Tuning a minibinder against the protein subunit of ribonuclease P

The target was the protein component of bacterial ribonuclease P, the enzyme that trims the 5′ ends of precursor tRNAs. The site combined an exposed strand edge, an adjoining helix rich in arginine and lysine, and a largely nonpolar sheet face. All structures and binding outcomes here were computed, and none was measured.

Target sequence: MEADGIGREEGQEVGAGAHARRFPKAERLRRSGDIQLVLSRGSRHSLGGMQLLTAERPGRAGTRAGFIVKRKLGCACMRNLMKRRMREAYRDVKHRLGPGRDLVVSATAVLDYKAVRRNLEELLARSGAIENHGKPE

Starting binder, 66 residues: QEEDDYDLEIIFYDEETGEEIEVSLKSSSGSPEFLSRVAYARGEAPGDPDFAELFALAIELIEADE

Backbone model:
């Protein structure tokens, strides 16, 4: 019953949150088949100290993003800097994404903003999440 | 003070709601499914049920990097 971590009623409005916090098994990553389905629909790419994994989310209009650094990437300030760079690069390209997509980006090296932005754009293009710039023939 | 005992940091951002959540996870705690459950139980993952798929992608990417 009360295993509702955020559990107050207050938030009642937390209504959606409370609903989710009851661990509804149908919507969680509890069944390996659901996880495998998500992973089988995604695409994975690596470039220059970054990795990207994307998957389409049918029926959704907006994109959800995850930006990941490992603790061993560097000190806390470097980890925060890399998270910020990835988020800022995403913010600068998100208008080019089609709707209904989940994506996660991982940094395996410390990169300056220009490299992060260049790598992210190329990774997204390779995954089909954004249109190529030029293009033509 | 020592840093918390964790191996990775993740920022999740939902474009539709503008929600942003940052979590810290210890990867040595078990499988991706277990890490998902722990983060969810602590209220560290977004409450949208579909977020579980994004979290699974994050765990898979981390494990593939190992």
């Amino acid at each position: 019953m009360e295993a509702d971590g955020i559990g107050r009623e207050e938030g009642q409005e937390v209504g959606a949150g409370a609903h989710a916090r009851r661990f509804p098994k149908a919507e969680r990553l509890r069944r390996s088949g659901d996880i495998q389905l998500v992973l089988s629909r995604g695409s994975r790419h690596s470039l220059g100290g970054m990795q990207l994994l994307t998957a389409e989310r049918p029926g959704r209009a907006g994109t959800r993003a995850g930006f990941i650094v490992k603790r061993k990437l560097g000190c806390a300030c470097m980890r925060n800097l890399m998270k910020r760079r990835m988020r800022e690069a995403y913010r600068d390209v998100k208008h080019r994404l089609g709707p209904g997509r989940d994506l996660v980006v991982s940094a395996t090296a410390v990169l300056d903003y220009k490299a992060v932005r260049r790598n992210l754009e190329e990774l997204l293009a390779r995954s089909g999440a954004i249109e190529n710039h030029g293009k033509p023939e | 003070q020592e840093e918390d005992d964790y191996d990775l940091e993740i920022i999740f951002y939902d474009e539709e709601t503008g929600e942003e959540i940052e979590v810290s996870l210890k990867s040595s705690s078990g499988s991706p499914e277990f890490l998902s459950r722990v983060a969810y139980a602590r209220g560290e993952a977004p409450g949208d049920p579909d977020f579980a798929e994004l979290f699974a992608l994050a765990i898979e990417l981390i494990e593939a990097d190992e």

The binder's first strand paired through its backbone with the target strand around A65, F67 and V69, while its second helix lay across the sheet. Each mutant was made from the best design so far, called the parent, and compared with it.

With D14S, predicted binding improved. D14, at the end of the binder's first strand, had rested against target R64, whereas serine only grazed T63 and R64. The binder shifted, its D7 and E53 formed salt bridges with target R71 and R64, and its A64 met target R44. The benefit may have come from this resettling more than from serine's own contacts. This mutant became the parent.

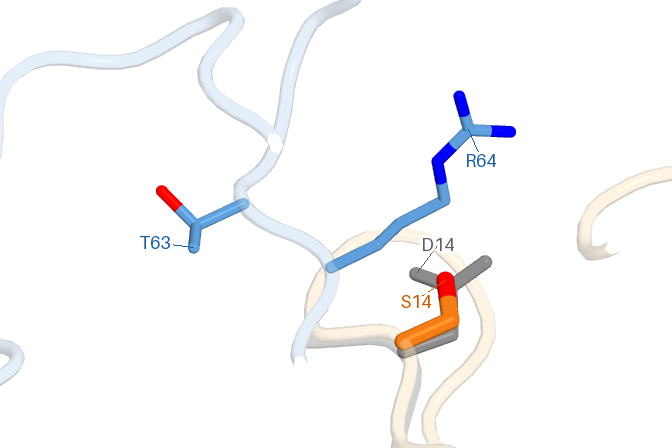
D14S beside target T63 and R64, with the old side chain gray, the new one orange and target residues blue. Throughout, dashed lines are the polar contacts of just the one model drawn; the text follows the consensus of the predictions, so the two can differ.

Introducing L54Y lowered predicted binding. L54, on the second helix, had nestled against target R64, A65, D102 and V104. With tyrosine, no reliable bound arrangement emerged, perhaps because the larger, rigid ring did not fit the space leucine had filled.

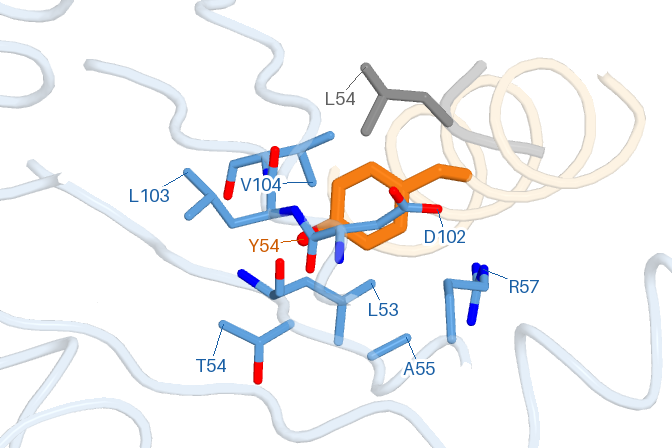
L54Y laid onto the earlier design's pose, near target L53, A55, D102 and V104.

When E22L was built in, the model gave a far looser partner. E22, on the second strand, had formed a salt bridge with target K83. Leucine cannot pair with a charge, and the mutant's placement became uncertain, suggesting that this bridge mattered greatly.

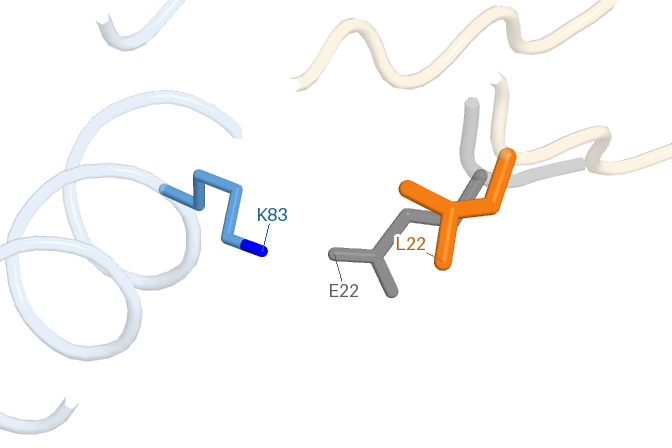
E22L and target K83.

The prediction for E9M was a setback. From the first strand, E9 had made backbone hydrogen bonds with target V69 and salt bridges with R79 and K83. Methionine offers similar reach without the charge, and the complex could no longer be modelled with confidence.

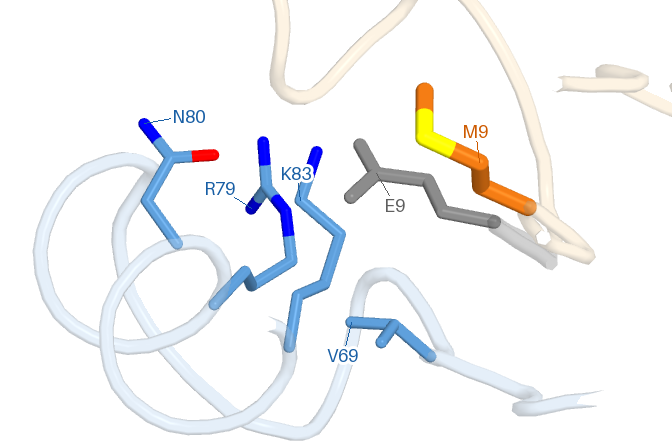
E9M with target V69, R79, N80 and K83.

In the calculations, E15M appeared to compromise binding. E15, in the loop after the first strand, had bonded to target T63 through its backbone, hydrogen-bonded to Y90 and formed a salt bridge with K94. The methionine mutant had no dependable pose, plausibly because the carboxylate had helped secure this end of the strand.

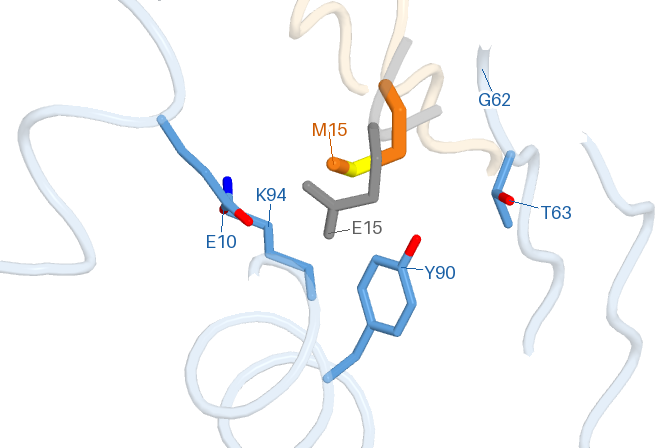
E15M near target T63, Y90 and K94.

The binder with E20W was predicted to underperform the parent. On the second strand, E20 had formed a salt bridge with target R87. Tryptophan instead lay against F67, R87 and Y90, but the binder moved, losing the bridge from its E60 to target R44 as well. The added nonpolar contact apparently did not repay these losses.

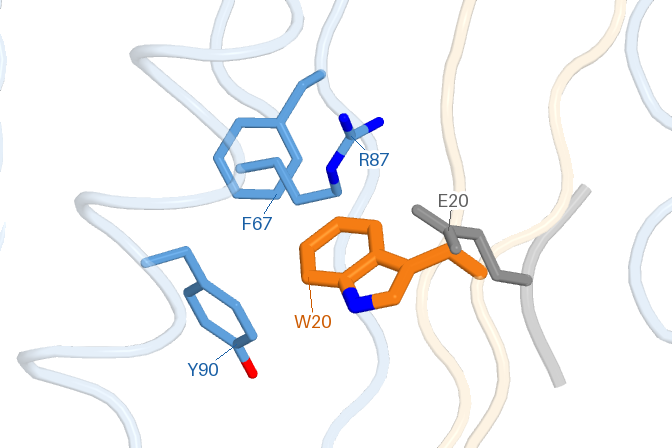
E20W among target F67, R87 and Y90.

With E53Y, modelled binding weakened. E53, on the second helix, had bridged to target R57 and R64, though it also sat near the like-charged D102. Tyrosine touched target L29 and V38 instead, and in the shifted complex binder D7 lost its bridge to target R71. The glutamate's attractions probably outweighed its repulsion.

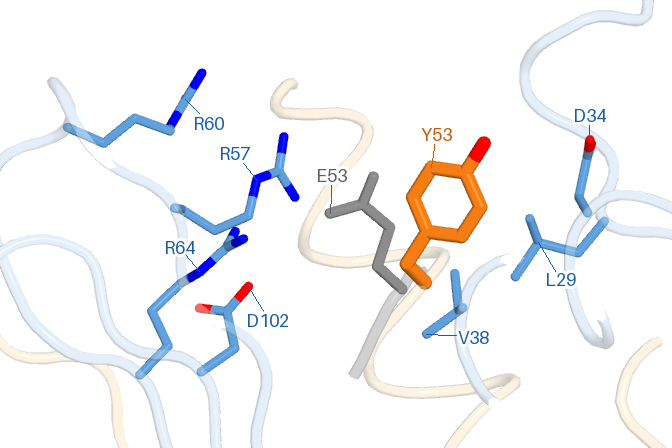
E53Y with target L29, V38, R57, R64 and D102.

Introducing E60Q left predicted binding about the same, and the parent was retained. E60, further along that helix, had contacted target L39 and L53 and formed a salt bridge with R44. Neutral glutamine merely brushed R44 and L53, so this bridge seemed dispensable.

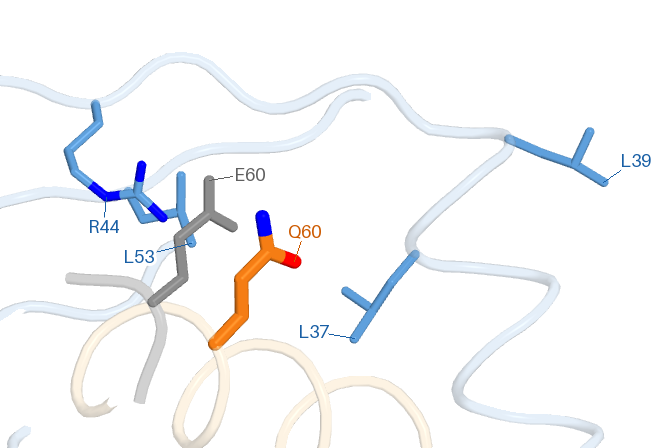
E60Q near target L39, R44 and L53.

Once E9R was installed, the binder was expected to be a looser partner. Arginine put a positive charge where glutamate had paired with target R79 and K83. No trustworthy pose was found, consistent with lost attraction and possibly added repulsion.

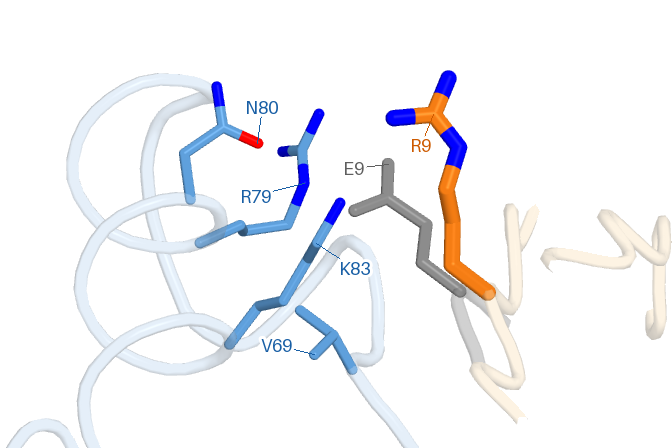
E9R with target V69, R79, N80 and K83.

For E9V+Y40M, the computed result was a setback. Valine suits strands but cannot replace the bridges from E9 to target R79 and K83, while Y40, on the first helix, had made no lasting target contact. The binding arrangement was left unresolved. Loss of the acid was the likelier cause, although the substitutions were not separated.

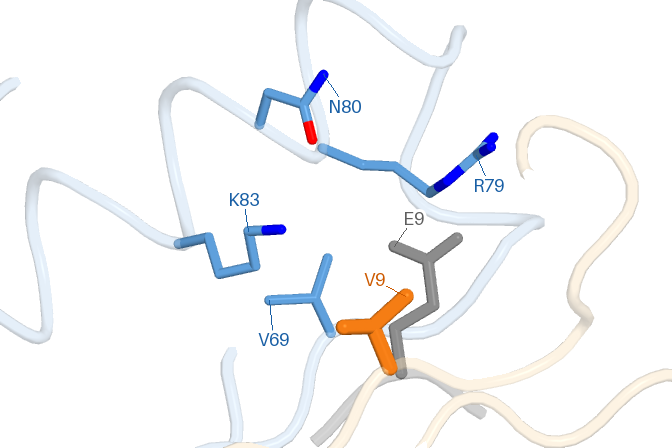
E9V with target V69, R79, N80 and K83.

According to the model, L8Y appeared to boost binding. On the first strand, L8 had leaned on target K70, and tyrosine kept that contact while also reaching I68. Nearby, binder Y6 engaged target R71 and R79, although binder D7 lost its bridge to R71. The broad ring probably covered isoleucine and the lysine's hydrocarbon stem more fully. L8Y was carried forward with D14S.

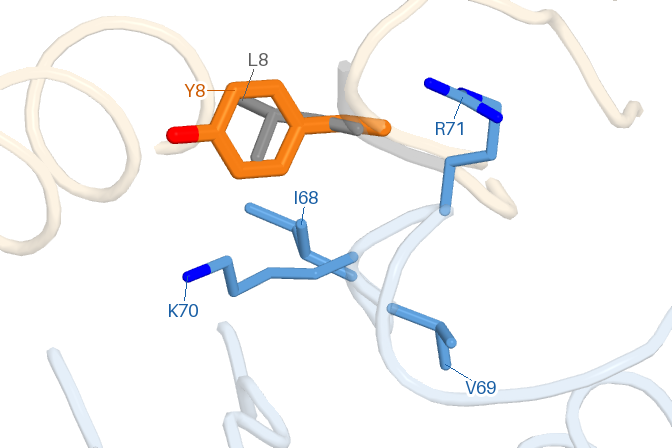
L8Y beside target I68, V69, K70 and R71.

The binder with E60K roughly matched the parent in predicted binding and was not kept. In this parent, E60 only skimmed target R31, and lysine found no consistent partner as the binder shifted. Tolerance of even a reversed charge suggested that position 60 contributed little.

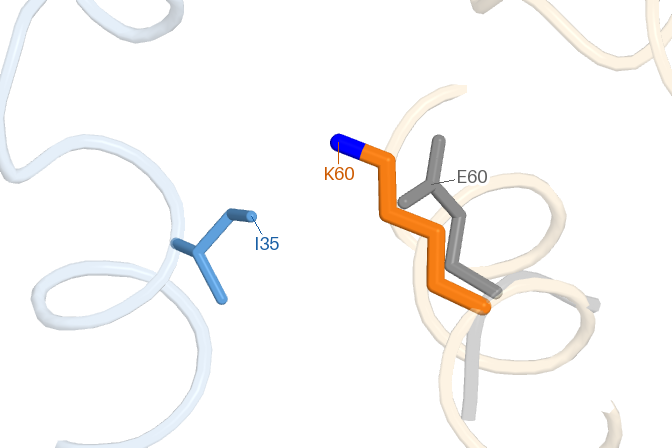
E60K near target I35, with the old binder laid onto the new pose.

With E9D+D50P, computed binding weakened. Aspartate preserved the backbone pairing with target V69 and the bridges to R79 and K83, but no longer lay against R79. On the second helix, D50 had grazed target R57, and proline grazed V38 instead. The binder shifted, bringing its E53 near the like-charged target D34. The shorter acid or proline's backbone constraint could have been responsible, and neither was tested alone.

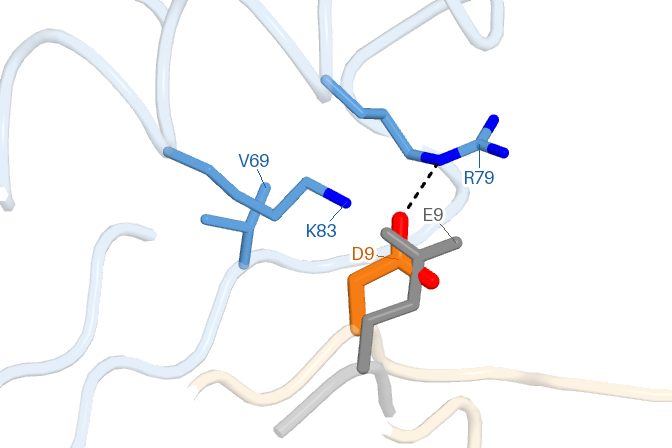
E9D with target V69, R79 and K83.

Introducing Y6N reduced predicted binding. Y6, in the loop before the first strand, had rested on target R71, made a backbone hydrogen bond to it and hydrogen-bonded to R79. Asparagine maintained none of this, probably lacking the ring's reach and surface, and a new contact between binder D7 and target R71 did not make up the difference.

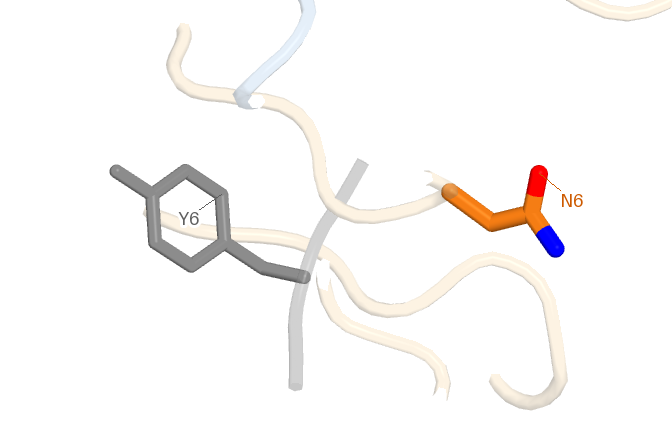
Y6N with the old binder laid onto the new pose and no target residue close enough to draw.

When F51E was engineered in, the prediction was a looser partner. F51, on the second helix, had covered target R64, A65 and D102, whereas glutamate scarcely reached R64. The binder shifted and its L54 left target V104. Even beside an arginine, nonpolar bulk seemed more useful here than an acid.

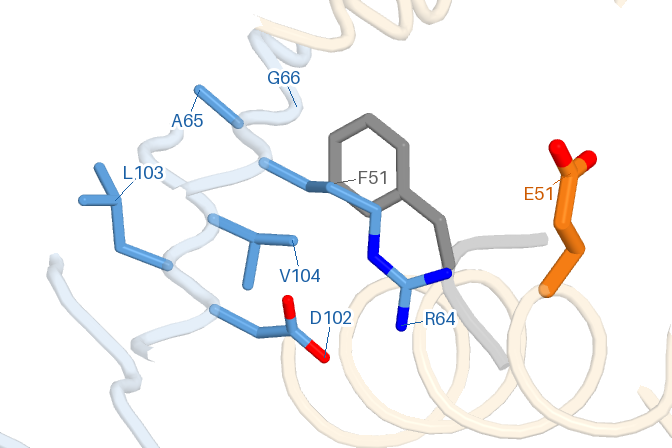
F51E near target R64, A65, D102 and V104.

The modelled outcome for D65L was an improvement. At the end of the second helix, D65 had formed a salt bridge with target R44, while leucine settled against Q51 and T108. The binder moved, bringing its L57 onto target T54 and L103 and its E53 against target R57. Closer seating of the helix probably outweighed the lost bridge. This mutant became the parent.

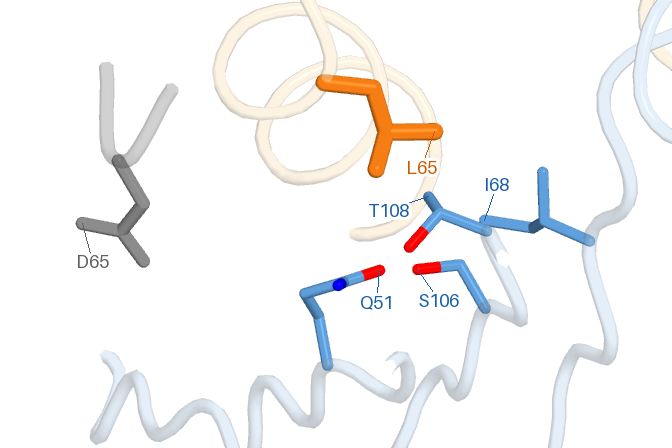
D65L near target Q51, I68, S106 and T108, with the old binder laid onto the new pose.

In the predictions, Y13I+S36M appeared to strengthen binding. Isoleucine, which favors strands, kept the backbone pairing with target A65 and exchanged tyrosine's contact with Y90 for one with F67. On the first helix, S36 had had no regular partner, but methionine reached target I35, as did binder E33. Either new nonpolar contact could have helped, so neither substitution alone earned the credit. Both were kept.

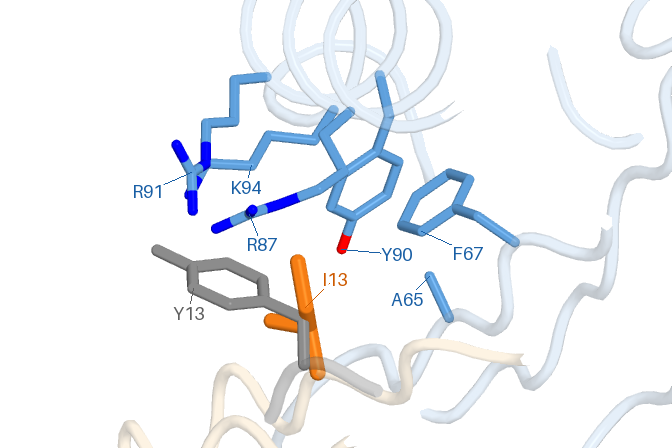
Y13I with target A65, F67, R87 and Y90.

The best design overall was D14S+L8Y+D65L+Y13I+S36M, with a confidently modelled interface and predicted binding far better than the starting binder's.

Final sequence: QEEDDYDYEIIFISEETGEEIEVSLKSSSGSPEFLMRVAYARGEAPGDPDFAELFALAIELIEALE

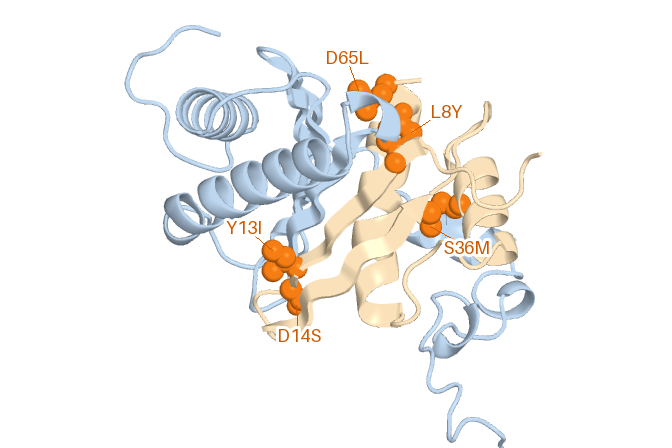
The final complex, with the target pale blue, the binder pale orange and side chains that differ from the start as orange spheres.

The predictions favored a binder strand paired along target T63 to R71, with acids facing the basic helix: binder E9 for target R79 and K83, E22 for K83, E20 for R87 and E15 for K94. They also favored glutamate at binder 53 for target R57 and R64, tyrosines at 6 and 8 around target I68, K70 and R71, and serine over aspartate at 14.

Across the sheet, the modelled interface relied on nonpolar binder residues F51, L54, L57, L61 and L65, with I13 and M36 supported only as a pair. Binder position 60 tolerated acidic, neutral and basic side chains. The changes the predictions argued against were replacing the paired acids at 9, 15, 20, 22 or 53 with uncharged residues, putting a positive charge at 9, shrinking Y6 to asparagine, making F51 acidic and enlarging L54 to tyrosine.